The starting design is an antibody Fv with no reliably predicted position on its target, a DUF3718 domain-containing protein from Alteromonadales.

Target: MKTAIISALAATIALGGVTLSKPAQANELALSLCTYVQGDDTMRMRKKLRDSRVRIRDVYGSVRCNGQTLLQFAMEHGANDIGTFIVGRLAVEDITGSGDYEWAQANGHADSPVAAAMKERAGL

Starting design: VH: EVQLVQSGAEVKKPGSSVKVSCKASGYTFSKYSYSWVRQAPGQGLEWMGEIIPTDGTTYYAQKFQGRVTITADESTSTAYMELSSLRSEDTAVYYCARLGTGLPDYLDYWGQGTLVTVSS VL: NFMLTQPHSVSESPGKTVTISCTRSSGSIRSYAVQWYQQRPGSAPTTVIYRDNKRPSGVPDRFSGSIDSSSNSASLTISGLKTEDEADYYCQSSDSSGFYIVFGGGTKLTVL

The two are predicted to dock like this:
Amino acid sequence: MKTAIISALAATIALGGVTLSKPAQANELALSLCTYVQGDDTMRMRKKLRDSRVRIRDVYGSVRCNGQTLLQFAMEHGANDIGTFIVGRLAVEDITGSGDYEWAQANGHADSPVAAAMKERAGL
Amino acid sequence: EVQLVQSGAEVKKPGSSVKVSCKASGYTFSKYSYSWVRQAPGQGLEWMGEIIPTDGTTYYAQKFQGRVTITADESTSTAYMELSSLRSEDTAVYYCARLGTGLPDYLDYWGQGTLVTVSS
Amino acid sequence: NFMLTQPHSVSESPGKTVTISCTRSSGSIRSYAVQWYQQRPGSAPTTVIYRDNKRPSGVPDRFSGSIDSSSNSASLTISGLKTEDEADYYCQSSDSSGFYIVFGGGTKLTVL
């Protein structure tokens, strides 16, 4: 199994002048998302996002799986169901701003269903 | 061939319950989630709720809160919708539909519908 | 909490073009994919458009879908109308969470 290096999604909560970092919670969410992408597990992804009260678009820019975005990671693992699910949950600006479509072209994923979904959603 | 086959029509009295079945075939049942949608005579489509079969997680439209229970049985590839405390306005055709993979909330295959008539 | 508003009915002659609108009351129409379903009398709905503008296999290319961000609406356009196109048409999208399905009120298309 490839080791996923996940960027921490930190949420800071100020409680009476004390700032509490959530690195373990952020790491747990990011690890779960990366794990579900690796396994092409759309159903657990849907459930995790709901249970965490998080839209994928809210965390897409900060989550990294082995240094890759969720869509890059999906394309690298051939995770086409969850990759197209994620594309449908992103804002168009997240797709165009990420460089993920260009990354797909440059990294051997030009024919990926995920790349096709990005192209169609974002008008590329 | 993907198919969703629902149980037959039912006639119910007010205050009773109905349970409609939706048997899937031609694909792996647990890879998808399932919605229930109803349509009263002469009216539009109304989403009732969704189930994720692998763990039984459900979402319900607020209108049906407390009266609808959606379940699934992976071993028989069957989803169920039970509506309790029936009223005459619950007379409708009830559809099950599969949520397609990829894009959210795309109902790609529908059952044939089940007419439930609530009358005294 | 949003609505998808469709005209109650539209009518047009065979061979002509009709457009059915679907206006989203809050949130951007572009943020959530729009589907269109056709329902003939006595039948279950079937998909004619998904992901805003794509046709399932077997749907004629005279069916097309579009998005207009300025009016916050989606449109179903049927060209070369045929009498078999007479049906109810529903748009569908998701709420702002992405987890709940919302249908438009439906449009009855009459082909005269």

All structures and binding effects here come from computation, not measurement. Numbering is sequential along each chain, and binder residues are marked heavy or light.

## Round 1: light 94

What does leucine in place of light Ser94, in CDR-L3, do for a design with no dependable contacts? Predicted affinity increases, and this variant becomes the running best. The leucine only grazes target Arg89, so it may act by supporting its own loop.

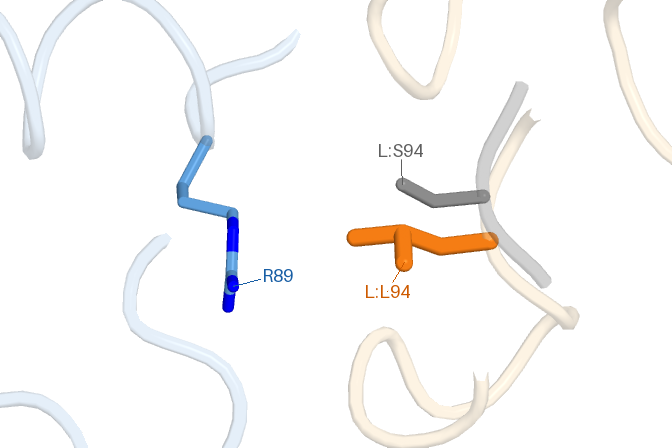
Leucine (orange) in place of light Ser94 (gray), with target Arg89 (blue). The close-ups each come from a single predicted structure, whose polar contacts are dashed; the text follows the consensus of the predictions, so the two can differ.

## Round 2: heavy 101 and 103

In CDR-H3, heavy Thr101 brushes target Asp81, while heavy Leu103 has no consistent partner. What about lysine in place of Thr101 and proline in place of Leu103? The result is a better predicted binder, and both edits are kept. The lysine's backbone hydrogen-bonds to target Thr42, and the proline rests against target Phe85. Either edit could be responsible.

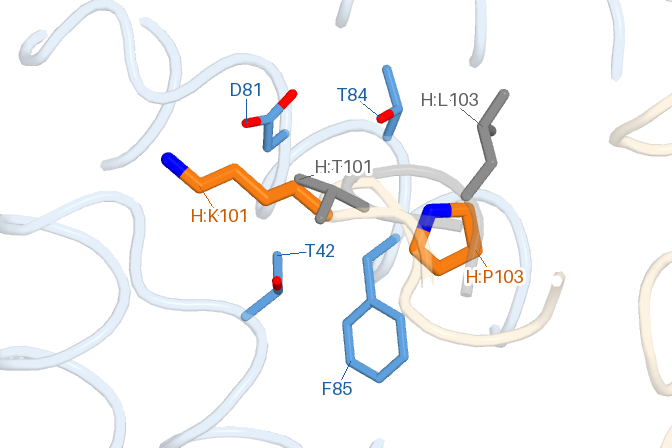
Lysine and proline in place of heavy Thr101 and Leu103, with target Thr42, Asp81, Thr84 and Phe85.

## Round 3: light 32

Light Tyr32, in CDR-L1, lies against target Arg89. How does glutamine fare in its place? Computed binding goes down sharply, and tyrosine stays. The variant has no reliable placement, suggesting that the ring gives the arginine a broad surface that glutamine cannot.

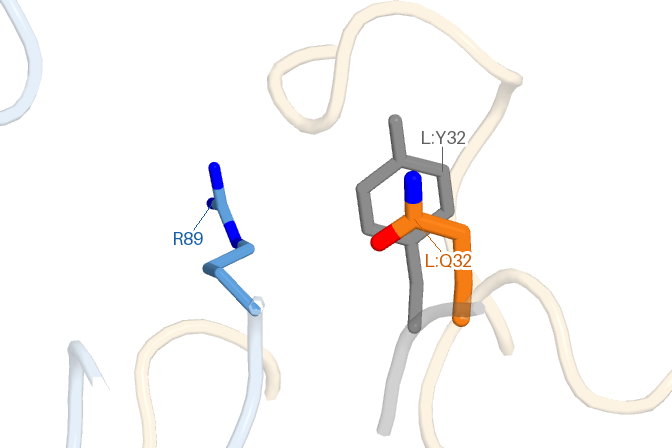
Glutamine in place of light Tyr32, with target Arg89.

## Round 4: light 31

Next door, the backbone of light Ser31 hydrogen-bonds to target Arg57. What follows from isoleucine in place of this serine? Predicted affinity is much lower, so the edit is dropped. Isoleucine leans on Arg57 without that bond, and although CDR-H3 finds new contacts, heavy Pro103 leaves target Phe85 and heavy Pro104 leaves target Thr42 and Arg46. The added bulk may shift the whole fit.

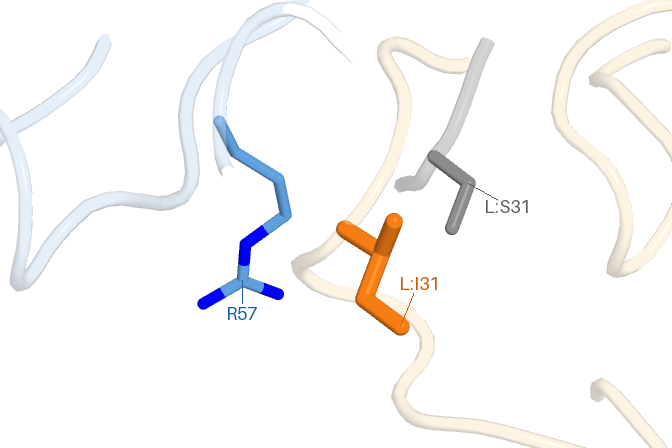
Isoleucine in place of light Ser31, with target Arg57.

## Round 5: light 99

Light Phe99, in CDR-L3, nestles against target Leu49 and Arg50, its backbone bonded to target Arg46. What does one extra hydroxyl do, with tyrosine in place of Phe99? It is expected to hurt, and phenylalanine remains. Tyrosine touches all three residues and hydrogen-bonds to the backbone of target Val54, but loses the bond to Arg46. Accommodating the hydroxyl may cost more than the new contacts return.

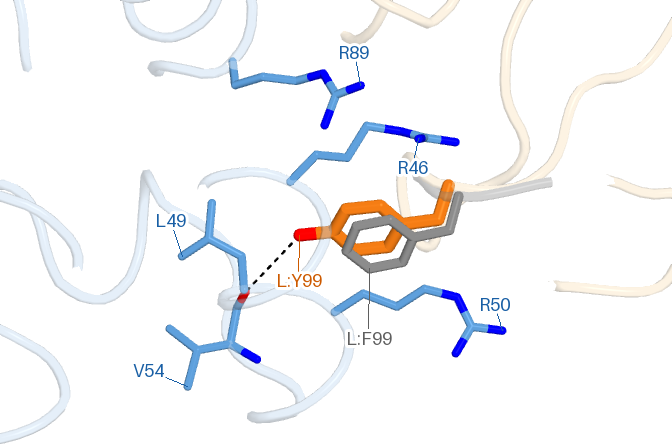
Tyrosine in place of light Phe99, with target Arg46, Leu49, Arg50, Val54 and Arg89.

## Round 6: light 30

Light Arg30, in CDR-L1, hydrogen-bonds to target Arg121 through both backbone and side chain, despite their like charges. Which way does glycine in place of Arg30 tip the balance? Predicted affinity decreases, and the running best stands. Glycine keeps the backbone bond and removes the repulsion, but the side-chain bond goes, as do contacts from heavy Pro103 and Pro104. Those losses may outweigh the relief here.

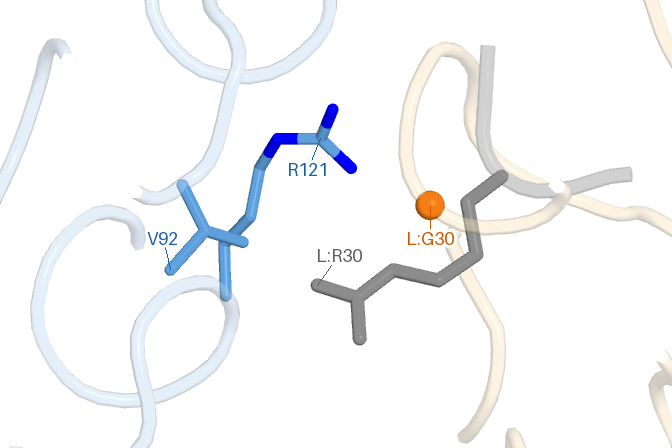
Glycine in place of light Arg30, with target Val92 and Arg121.

## Round 7: light 94

Light Leu94 hardly reaches target Arg89. What happens with aspartate in place of the leucine? This is a far poorer predicted binder, and it is set aside. No dependable placement emerges, despite the opposite charges, so the loop may need a nonpolar residue here.

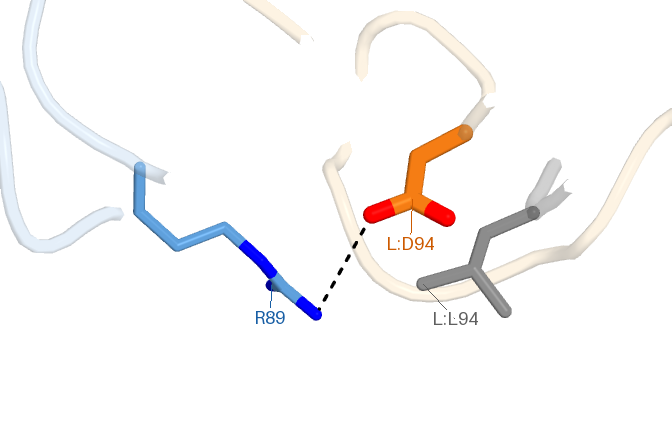
Aspartate in place of light Leu94, with target Arg89.

## Round 8: heavy 104, light 53 and 56

Heavy Pro104 sits against target Thr42, Arg46 and Phe85. In CDR-L2, light Asn53 hydrogen-bonds to target Glu120, while light Pro56 has no lasting contact. What comes of aspartate in place of both Pro104 and Asn53, plus phenylalanine in place of Pro56?

Computed binding goes down steeply, and none is kept. Heavy Asp104 merely skims target Gly88, light Asp53 brings a like charge near Glu120, and light Phe56 finds no partner. Lost packing and repulsion are both plausible causes, but cannot be separated.

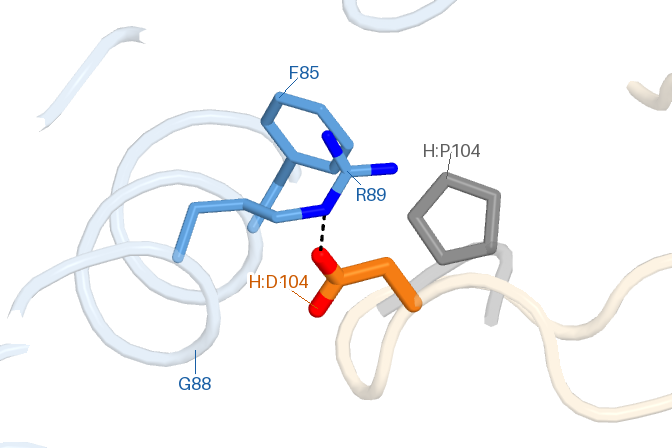
Aspartate in place of heavy Pro104, with target Phe85, Gly88 and Arg89, the old binder overlaid on the new pose.

## Round 9: heavy 101

Heavy Lys101 holds target Thr42 through a backbone hydrogen bond. How does valine do in place of the lysine? Predicted affinity is lower, so lysine stays. The bond survives, but heavy Pro104 slips off target Thr42 and Arg46. A short, branched side chain may suit this loop less than a long, positive one.

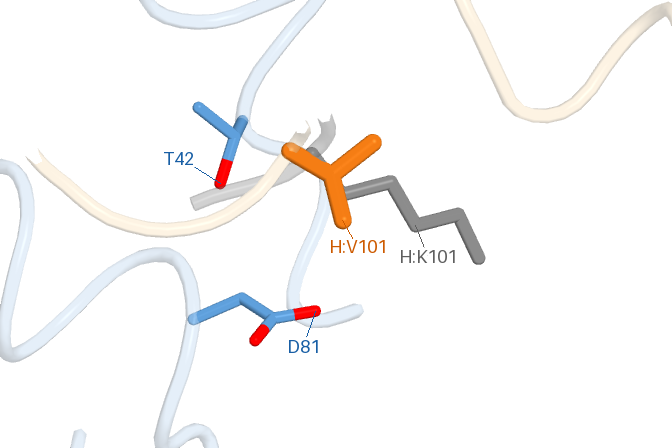
Valine in place of heavy Lys101, with target Thr42 and Asp81.

## Round 10: light 100

Light Tyr100, in CDR-L3, makes glancing contact with target Arg50. What does aspartate bring in place of this tyrosine? Computed binding goes up, and the edit joins the running best. Aspartate forms a salt bridge with Arg50, probably a firmer link than the ring offers.

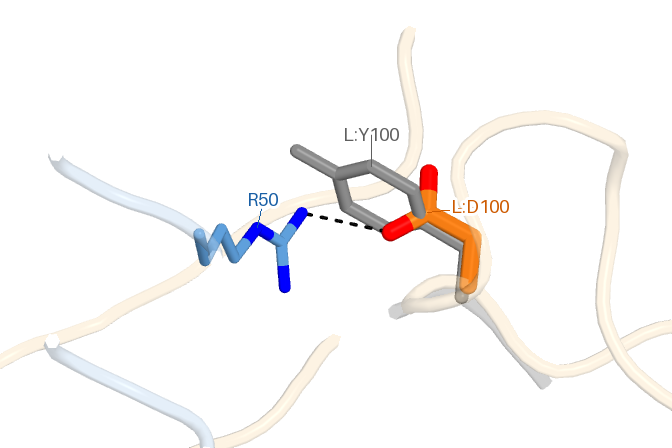
Aspartate in place of light Tyr100, with target Arg50.

## Round 11: heavy 59

Heavy Tyr59, in CDR-H2, presses on target Arg50 and hydrogen-bonds to target Asp51. What about asparagine in place of Tyr59? Predicted affinity decreases greatly, and tyrosine is retained. Asparagine still meets Arg50 but seems too short to reach Asp51. Heavy Pro103 and Pro104 also lose contacts, which may add to the cost.

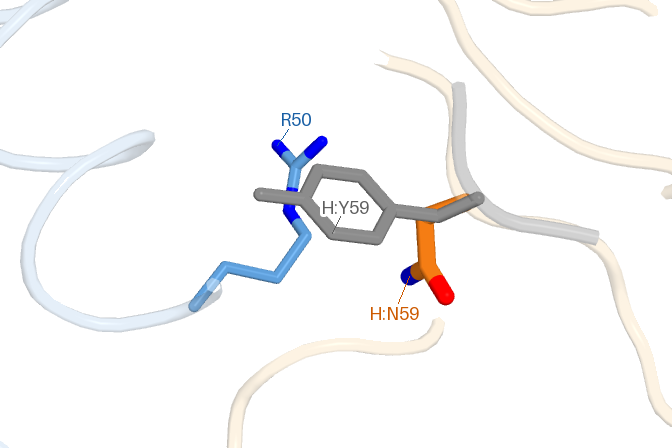
Asparagine in place of heavy Tyr59, with target Arg50, the old binder overlaid on the new pose.

## Round 12: light 94

Light Leu94 still just brushes target Arg89. How does a positive charge behave, with lysine in place of Leu94? It is expected to hurt badly, and leucine stays. Lysine puts its charge near Arg89, and the CDR-H3 contacts rearrange. Repulsion may contribute, but since serine and aspartate also trail leucine, a nonpolar preference is the simpler reading.

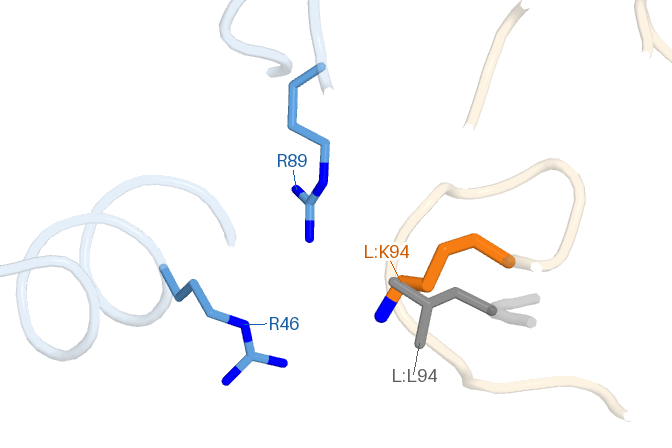
Lysine in place of light Leu94, with target Arg46 and Arg89.

## Round 13: light 30

Light Arg30 retains its bonds to target Arg121. What does glycine in place of Arg30 do now that light Asp100 is present? Predicted affinity is about the same, and the running best keeps arginine. Glycine again preserves only the backbone bond, but this time the heavy-chain prolines hold their contacts, which may explain the difference.

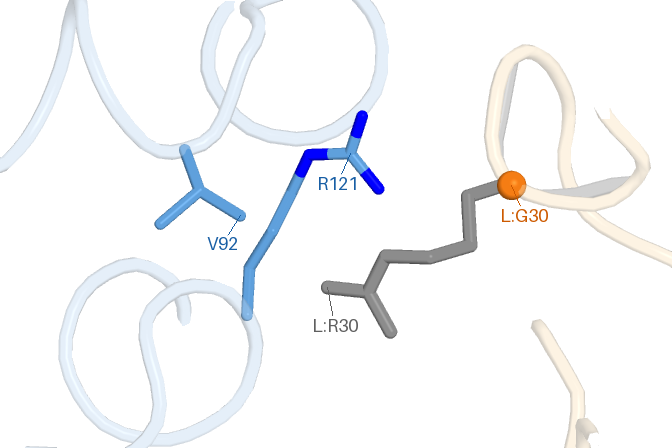
Glycine in place of light Arg30, with target Val92 and Arg121.

## Round 14: heavy 101 and 102, light 31

Heavy Lys101 bonds to target Thr42, heavy Gly102 grazes target Asp81 and Thr84, and light Ser31 now only skims target Arg57, Gly88 and Arg89. What results from arginine in place of Lys101, serine in place of Gly102 and aspartate in place of Ser31?

Predicted affinity is higher, and all three are carried forward. Arginine keeps the Thr42 bond, adding a salt bridge to Asp81 and a hydrogen bond to the backbone of target Asp40. Serine settles against Asp81, and aspartate forms a salt bridge with Arg57. Complementary charges probably help, though no single edit can take the credit.

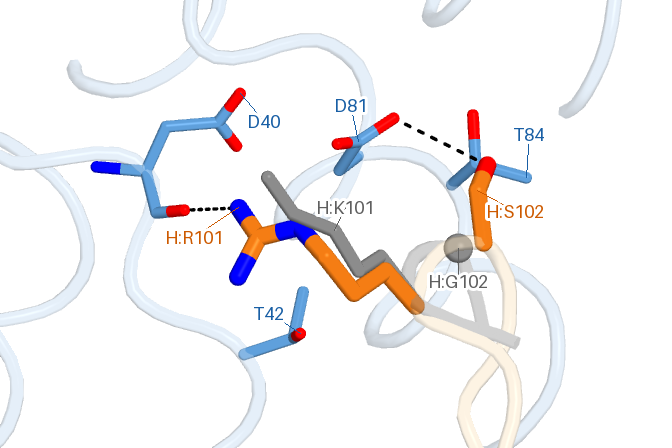
Arginine and serine in place of heavy Lys101 and Gly102, with target Asp40, Thr42, Asp81 and Thr84.

## Round 15: light 98

The backbone of light Gly98, in CDR-L3, hydrogen-bonds to target Arg89. What does glutamate do in place of this glycine? It makes a poorer predicted binder and is dropped. Glutamate keeps the bond, adds a salt bridge to Arg89 and touches target Arg55, yet heavy Pro103 and Pro104 lose contacts. The local gain seems to come at the expense of CDR-H3.

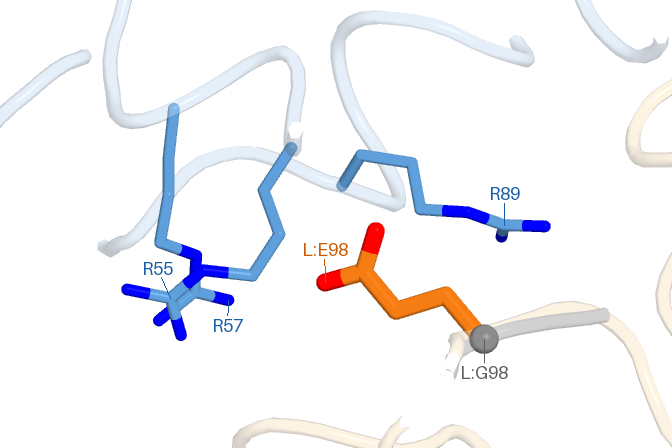
Glutamate in place of light Gly98, with target Arg55, Arg57 and Arg89.

## What this target wants

The best design overall comes from round 14 and is a far better predicted binder than the start. Its edits are heavy Arg101, Ser102 and Pro103, and light Asp31, Leu94 and Asp100.

Final design: VH: EVQLVQSGAEVKKPGSSVKVSCKASGYTFSKYSYSWVRQAPGQGLEWMGEIIPTDGTTYYAQKFQGRVTITADESTSTAYMELSSLRSEDTAVYYCARLGRSPPDYLDYWGQGTLVTVSS VL: NFMLTQPHSVSESPGKTVTISCTRSSGSIRDYAVQWYQQRPGSAPTTVIYRDNKRPSGVPDRFSGSIDSSSNSASLTISGLKTEDEADYYCQSLDSSGFDIVFGGGTKLTVL

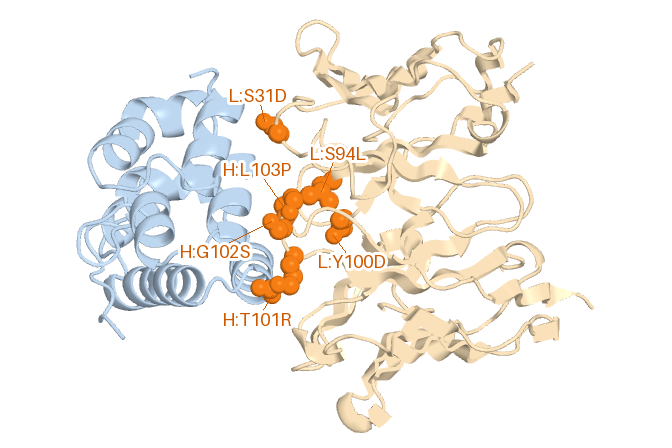
The final complex, target pale blue and binder pale orange, with side chains that differ from the start as orange spheres.

On this largely helical, arginine-rich surface, the predictions favor well-placed opposite charges. Light Asp100 and Asp31 meet target Arg50 and Arg57, while heavy Glu50, Asp55 and Asp105 meet target Arg46, Lys47 and Arg89. Target Asp81 and Glu120 take positive partners, heavy Arg101 and light Lys54.

They also favor aromatic rings against target arginines, namely tyrosine at light 32 and heavy 59 and phenylalanine at light 99, along with leucine at light 94, glycine at light 98, and prolines at heavy 103 and 104 against target Phe85.

They disfavor charge at light 94, hydrophobic bulk at light 31, valine at heavy 101 and small polar replacements for those two tyrosines. Many poorer predicted binders share a loss of CDR-H3 proline contacts, so even a new salt bridge seems worthwhile only if that fit survives.